Sequence changes in a minibinder against an HxlR-type protein

The target is an HTH hxlR-type domain-containing protein from Actinomycetes.

Target sequence: MPAPTAVPTVLAADLALPVTGADRAACPTTDVLRRVGDKWSVLVLVLLGRAPRRFSELQRAVEDISQRMLTRTLRSLEHDGLVSRTVFPTVPATVEYALTELGKSLLVPLSALADWSAVHGPAIQAARRAQG

Starting minibinder: SKNSPAGIEAVKAEFASVVVDLFDDLIEKEDDDGDIVALLKPALKKLYAEIAKLSKKYNVDYKLALDIGLKYFVSMMEEYLEEKAKKAQ

Here is the predicted structure of the unmutated complex.
């Protein structure tokens, strides 16, 4: 387990002040956080991290996801290069989804975030209850 | 040359992908209303446009490309309707 650094990476970024609208728009960290903030994306990435899967397998694995929401989620992840779609010319066509190498690499920071959330989730919920 | 085995295989591969995309679009639109008939006309128009395009692109007879494209469309429609029937229960 790596030792914690004196300065977390997000604080060590070379960030000129003031932060402009262009800087915010170009920020790759914000872009990735938008991805993981999507309702279903993390679950789909995790499931595909375990094995390539067909659409119906993914839908069965995630309770309450509609076909429409799963389709949108997969299209978004594919558009961002995190998921690949392979269409086999069987009859009917067979579709398989898998993580790209880029998608696999995203599982590392996602795991760190999940670990943090598991430890600190109760504190967040306690703070929310205090706000009423 | 016309109707080459490589051209026919390319048409099959492209139609499989086109039809998957058409049904992804249909699924995204259908969820609100459930009116599959209203969604079929635009999907079929797109399919016929793709048939003409791929027939020309890969030098495959229009009638053969049509048979291939419709085969993918019908088989995917059958699977889609079968899955809808399961979810309605």

All structures here are computed, and the effect of each change is inferred from the predicted interface rather than measured.

The first design makes the change Ala16Asp in the binder's first helix, where the alanine rests against the target's Pro89. Computed binding goes down sharply, and the binder can no longer be placed reliably. The likely trouble is a larger, charged group pressed against a nonpolar proline ring. The starting design remains the parent sequence.

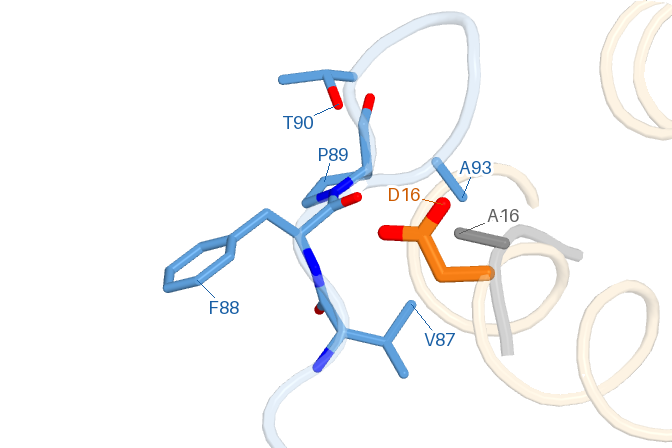
Ala16Asp laid onto the earlier pose near target Val87, Phe88 and Pro89, with the old side chain gray, the new one orange and target residues blue. Each close-up shows one of several predicted models, with close polar atoms joined by dashes; some don't hold up in repeat predictions, and the text doesn't count them.

Next door, Ser17Asn replaces a serine that only grazes target Arg85 and Val87. The predicted effect is neutral. Asparagine settles against Val87, apparently to little benefit, and the serine stays.

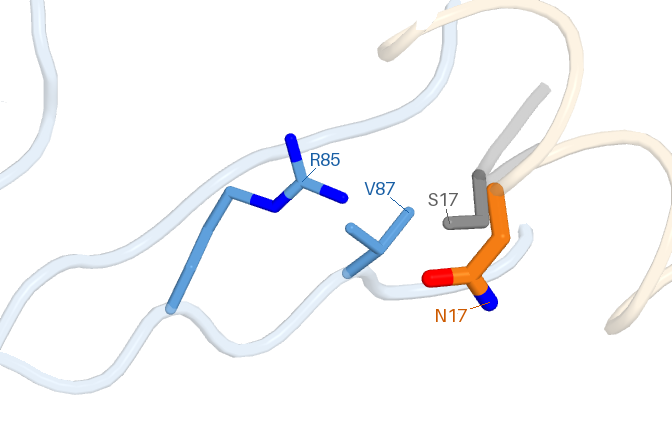
Ser17Asn beside target Arg85 and Val87.

Asp21Ser/Tyr72Trp alters two helices. Binder Asp21 forms a salt bridge with target Arg85, while Tyr72, on the binder's third helix, lies against target Pro89, Val91 and Ala93 and hydrogen-bonds to the Pro89 backbone. This is a much poorer predicted binder, with no dependable docking, and it is dropped. Serine lacks the charge, and tryptophan is bulkier and lacks the hydroxyl, so either change could be responsible.

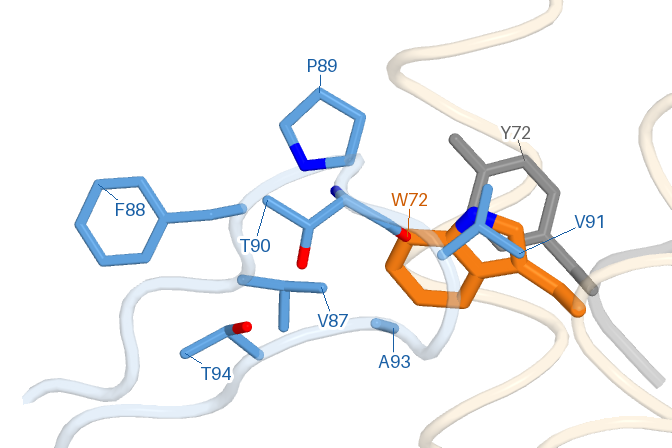
Tyr72Trp superimposed on the earlier pose, with target residues including Pro89, Val91 and Ala93.

In Ile27Val/Glu28Arg, the original isoleucine leans on target Gln67 and Arg68, and the glutamate lies along target Thr71, Arg72 and Arg75, pairing with the last. The combination is computed to be unfavorable and is set aside. Valine keeps only Gln67, and the new arginine sits close to Arg75. Repulsion in place of a salt bridge is the plausible cause, though this design does not separate the two changes.

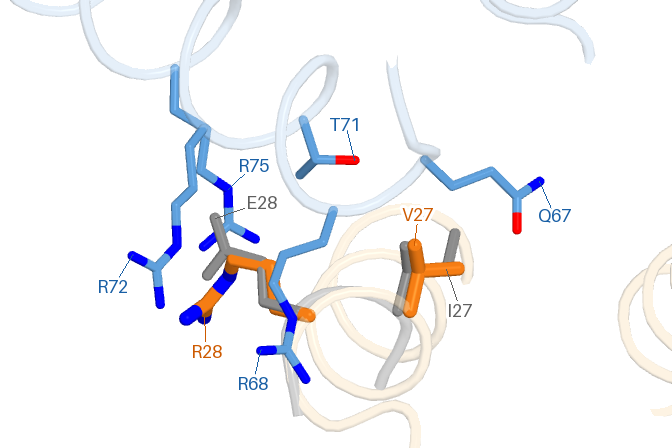
Ile27Val/Glu28Arg facing target Gln67, Arg68, Thr71, Arg72 and Arg75.

Asp25Glu lengthens another binder acid that pairs with target Arg75. Computed binding holds about level, so the parent sequence stands. The glutamate only brushes Arg75, while binder Asp24 now rests against that arginine, perhaps offsetting the lost salt bridge.

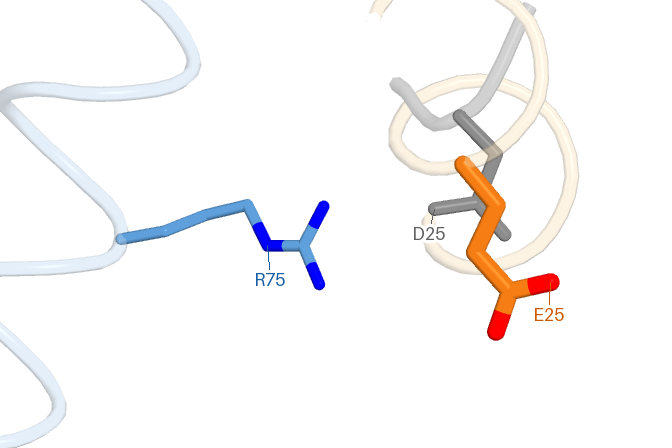
Asp25Glu next to target Arg75.

Ser17Thr returns to the serine at the fringe of target Arg85 and Val87. The design is a better predicted binder and becomes the parent sequence. Threonine touches the same two residues just as lightly, so the contacts do not explain the gain.

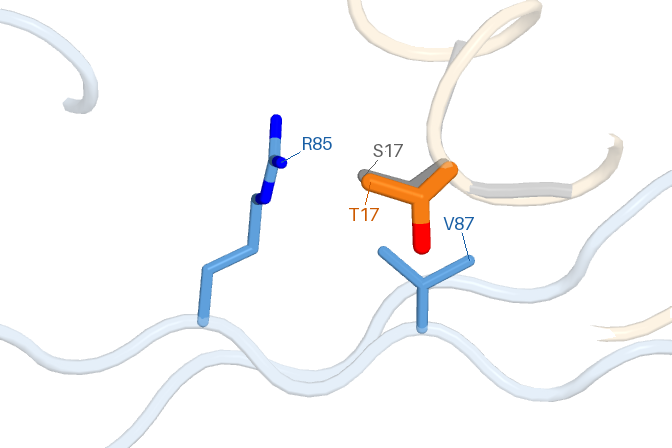
Ser17Thr with target Arg85 and Val87.

Thr17Tyr/Glu79Ser replaces that threonine along with a third-helix glutamate that skims target Pro92. The predicted effect is negative, and neither change is kept. Tyrosine lies against target Val87 and hydrogen-bonds to its backbone, while serine still skims Pro92. The ring may be awkward to accommodate, or serine may support the helix less well than glutamate; the added contacts alone would have suggested a gain.

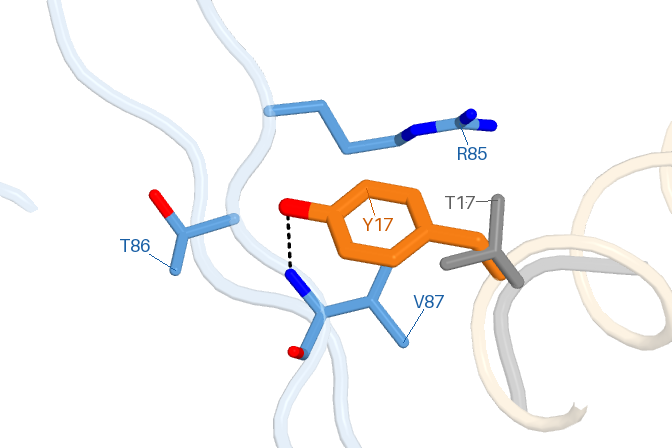
Thr17Tyr alongside target Arg85, Thr86 and Val87.

Met76Glu/Glu79Arg changes the same glutamate and a methionine that sits against target Ala93. Computed binding is essentially unchanged, and the pair is not adopted. The new glutamate has only glancing contacts, whereas the arginine lies on target Pro92 and hydrogen-bonds to the Ala93 backbone. Binder Val20 also loses its contact with target Val87, so gains and losses may cancel.

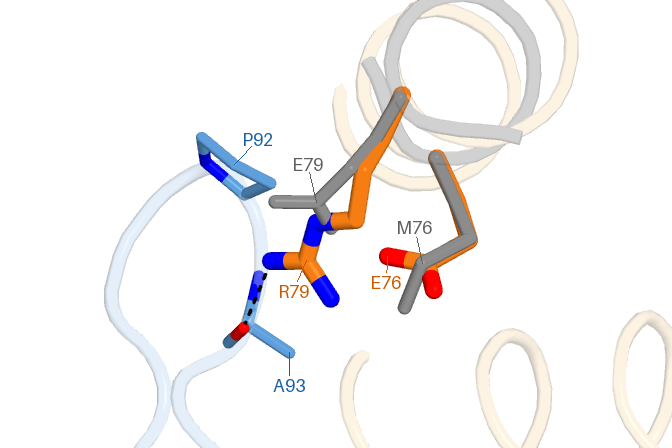
Met76Glu/Glu79Arg near target Pro92 and Ala93.

Tyr72Asn/Ser75Phe replaces the tyrosine spanning target Pro89, Val91 and Ala93, and a serine resting on target Pro92. The pair is computed to be strongly unfavorable and is discarded. Asparagine hydrogen-bonds to the Ala93 backbone but retains neither the ring's packing nor its bond to Pro89, while phenylalanine meets Val91 and Pro92. Binder Met76, Tyr80 and Lys87 pick up contacts with target Pro92, Gln67 and Gln59, respectively. The binder may have shifted after losing the tyrosine, although the added bulk at position 75 could also displace it.

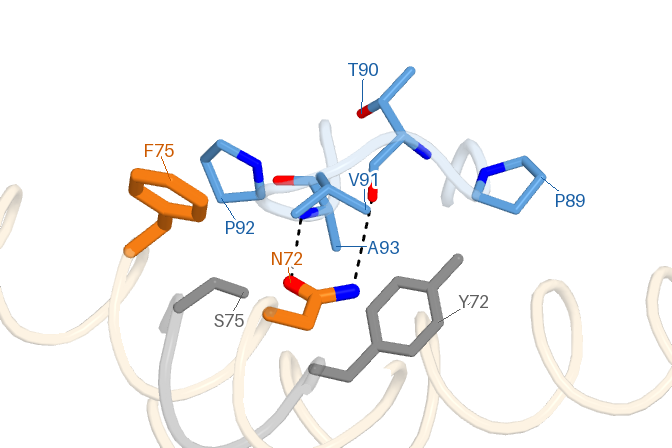
Tyr72Asn/Ser75Phe against target residues Pro89 through Ala93.

Ala16Met/Ile27Tyr enlarges two first-helix residues, the alanine on target Pro89 and the isoleucine on target Gln67 and Arg68. Computed binding falls steeply, no trustworthy complex emerges, and the parent sequence is retained. Together with Ala16Asp, this suggests little spare room at position 16, though the tyrosine may contribute.

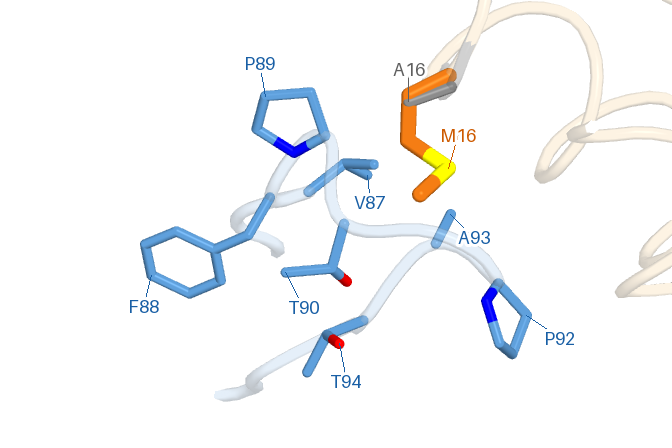
Ala16Met placed on the earlier pose, among target residues including Val87, Phe88 and Pro89.

Glu28His/Tyr72Asn again replaces the tyrosine on target Pro89, now with the glutamate that touches target Thr71, pairs with Arg75 and makes a backbone hydrogen bond to Arg68. The predicted effect is strongly negative, and the design is dropped. Its placement is too uncertain to read contacts from, but giving up both a salt bridge and the aromatic packing probably loosens two separate parts of the interface.

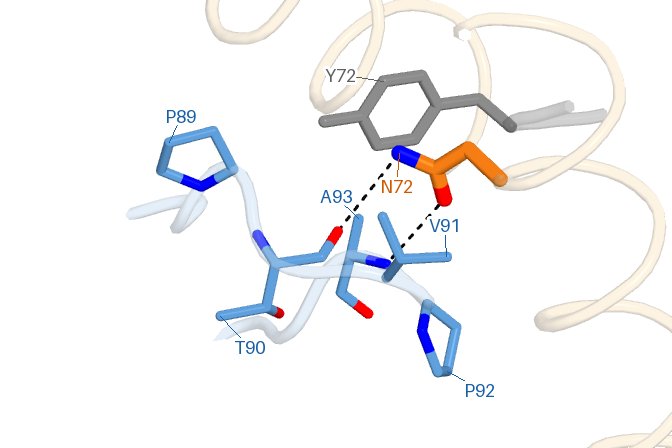
Tyr72Asn with target residues Pro89 through Ala93.

Asp24Met/Tyr80Phe removes an aspartate that touches target Thr71 and pairs with target Arg85, plus the hydroxyl of a tyrosine just within reach of target Gln67. Computed binding goes up, and both changes join Thr17 in the parent sequence. Methionine lies against Thr71 and target Arg75, binder Asp21 gains a backbone hydrogen bond to Arg75, and phenylalanine has no persistent contact. A flexible nonpolar chain along the arginine's aliphatic stem may be worth more than the old salt bridge, but neither change is tested alone.

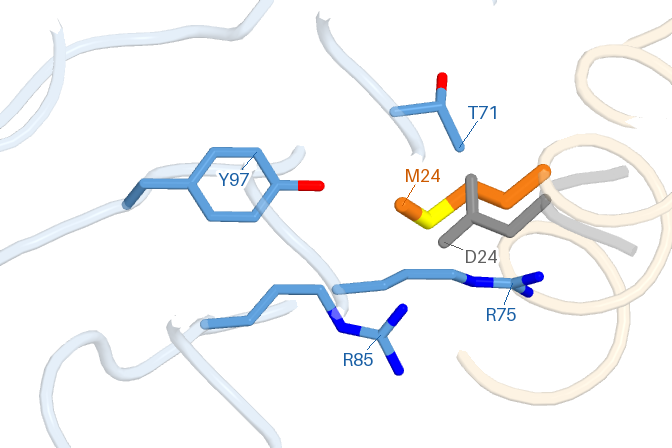
Asp24Met among target Thr71, Arg75, Arg85 and Tyr97.

Ala13Gln/Ser75Ala changes a first-helix alanine that grazes target Pro89 and the serine on target Pro92. This combination is computed to be favorable and is carried forward. Glutamine hydrogen-bonds to the backbone of target Val87, and the new alanine touches target Val91 as well as Pro92. Either could help: the longer polar side chain can reach the strand's backbone, and a methyl group suits both the nonpolar loop and its own helix.

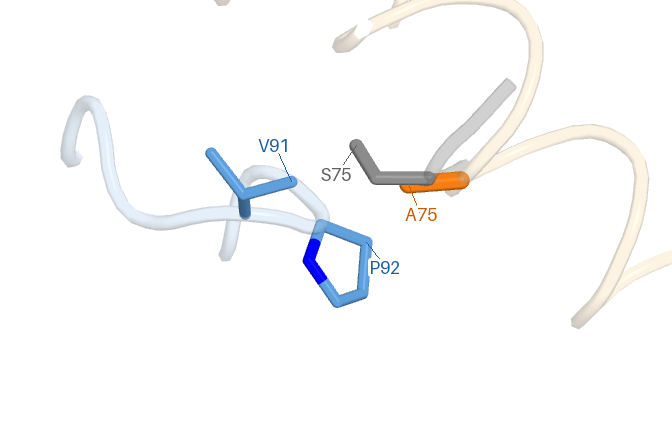
Ser75Ala against target Val91 and Pro92.

Met76Arg/Lys87Glu replaces the methionine on target Ala93 and a lysine near the binder's C-terminus that has no regular partner. The result is neither a better nor a poorer predicted binder, and it is not kept. Arginine brushes target Gln67 and Pro92, glutamate brushes target Gln59 and Gln67, and binder Glu28 loses its backbone hydrogen bond to target Arg68. Methionine again seems replaceable here, at least alongside a second change.

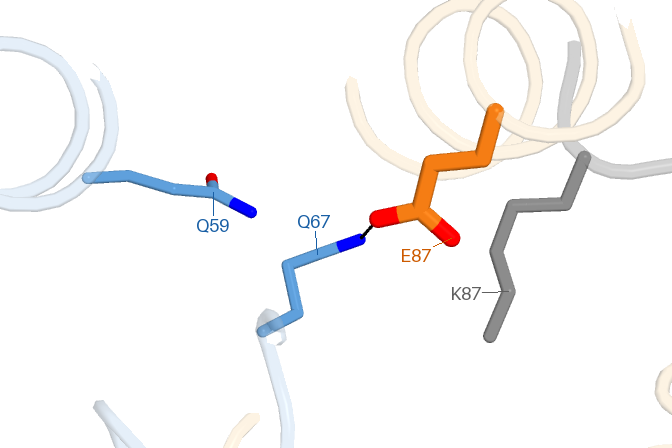
Lys87Glu near target Gln59 and Gln67.

Lys84Glu reverses the charge of a third-helix residue with no lasting target contact. Computed binding stays about where it was, and the lysine is retained. The glutamate finds no partner either, and is presumably too far from the target's arginines to matter.

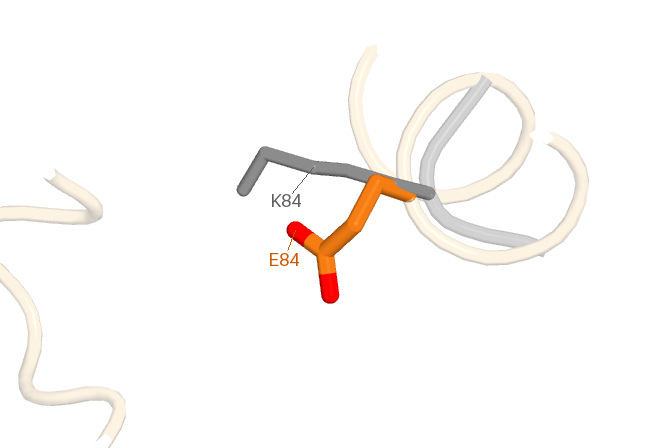
Lys84Glu, with no target residue close enough to show.

Lys87Glu now comes alone, again replacing a lysine that does not engage the target. Its predicted effect is negligible, leaving the parent sequence as it is. This time the glutamate has no consistent contact, which suggests that this end of the helix is peripheral.

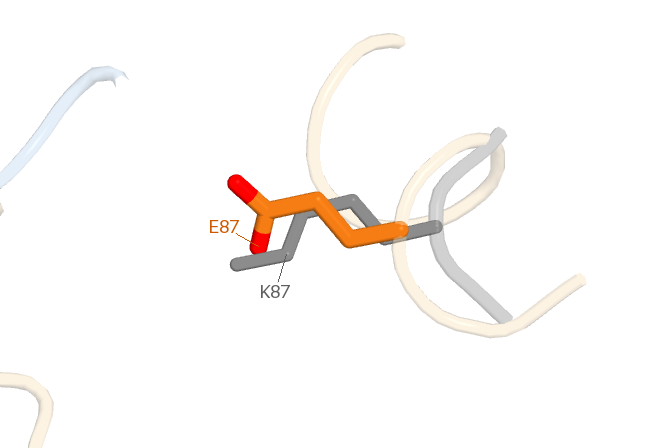
Lys87Glu shown with target Gln59 and Gln67.

Glu83Asp shortens a third-helix acid in light contact with target Gln67. The change is computed to be neutral and is not taken up. Aspartate does hydrogen-bond to Gln67, but such a bond at the rim may offer little over bonding to water.

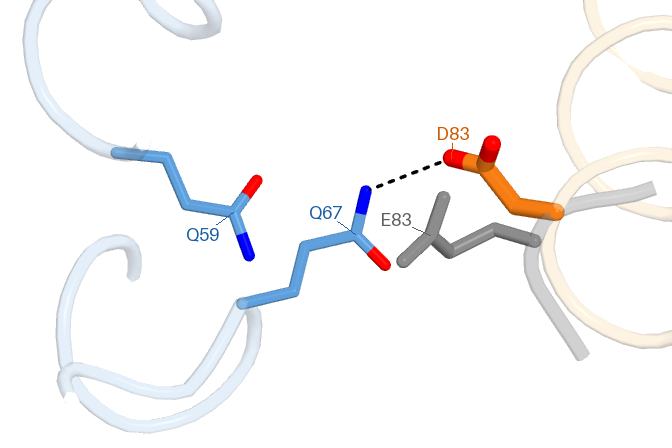
Glu83Asp beside target Gln59 and Gln67.

Ile27Val, by itself, trims the side chain lying on target Gln67 and Arg68. Computed binding hardly moves, and isoleucine stays. Valine keeps both contacts, so the extra carbon appears dispensable. This points to Glu28Arg as the main liability in the earlier pair, although the parent sequence has changed since then.

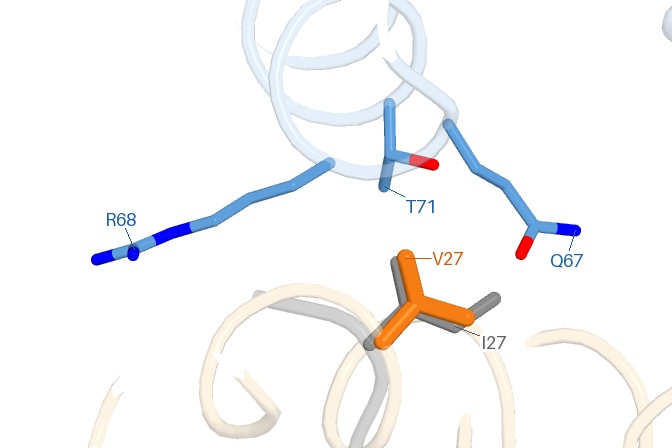
Ile27Val facing target Gln67, Arg68 and Thr71.

Tyr48Leu changes a residue in the binder's second helix that makes no sustained contact with the target. The design is a comparable predicted binder and is not adopted. Leucine also stays clear of the target, which probably explains the indifference.

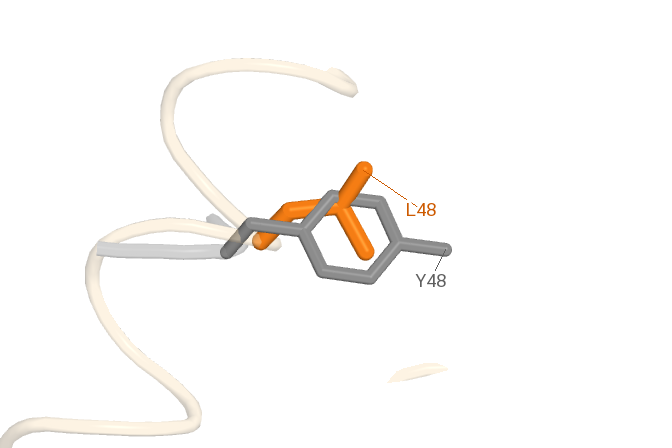
Tyr48Leu, with no target residue near enough to draw.

The best design carries Ala13Gln/Ser17Thr/Asp24Met/Ser75Ala/Tyr80Phe. It is a far better predicted binder than the starting sequence, and its interface is modelled with confidence.

Final sequence: SKNSPAGIEAVKQEFATVVVDLFMDLIEKEDDDGDIVALLKPALKKLYAEIAKLSKKYNVDYKLALDIGLKYFVAMMEEFLEEKAKKAQ

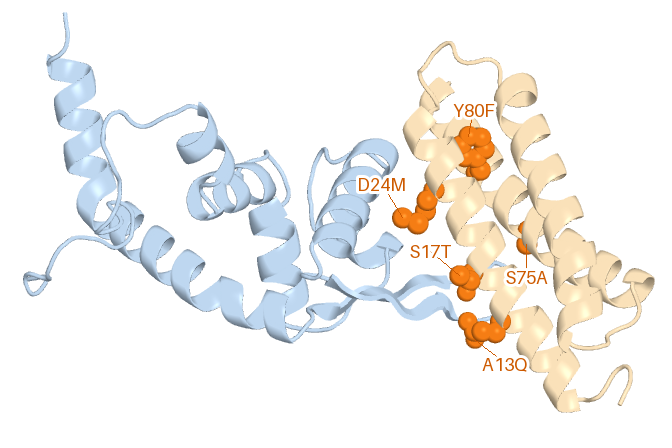
The whole final complex, with the target pale blue, the binder pale orange and the side chains that differ from the start as orange spheres.

The predictions favor a binder that meets the target's arginines with acids and its Pro89 to Ala93 loop with closely fitting, mostly nonpolar side chains. On the first helix, binder Asp21 pairs with target Arg85, and binder Asp25 and Glu28 pair with target Arg75, though position 25 also accepts glutamate. Between them, the binder supplies nonpolar packing: Val20 on target Val95, Met24 on target Thr71 and Arg75, and isoleucine or valine at 27 on target Gln67 and Arg68. Threonine is preferred at binder position 17, and glutamine at 13 reaches the backbone of target Val87.

Against the loop, the favored binder keeps alanine at 16 and 75 and tyrosine at 72, whose ring and hydroxyl suit both the side chain and the backbone of target Pro89. Binder Lys71 and Met76 add packing on target Val91 and Ala93, respectively. Since Gln13, Met24 and Ala75 each entered the binder with another change, their individual worth remains uncertain.

The predictions argue against charge or bulk at binder position 16, a positive residue at 28 and replacement of Tyr72, although much of that evidence comes from paired changes. The changes tried at binder positions 48, 83, 84 and 87 make little difference, and an extra hydrogen bond at the rim does not by itself promise better computed binding.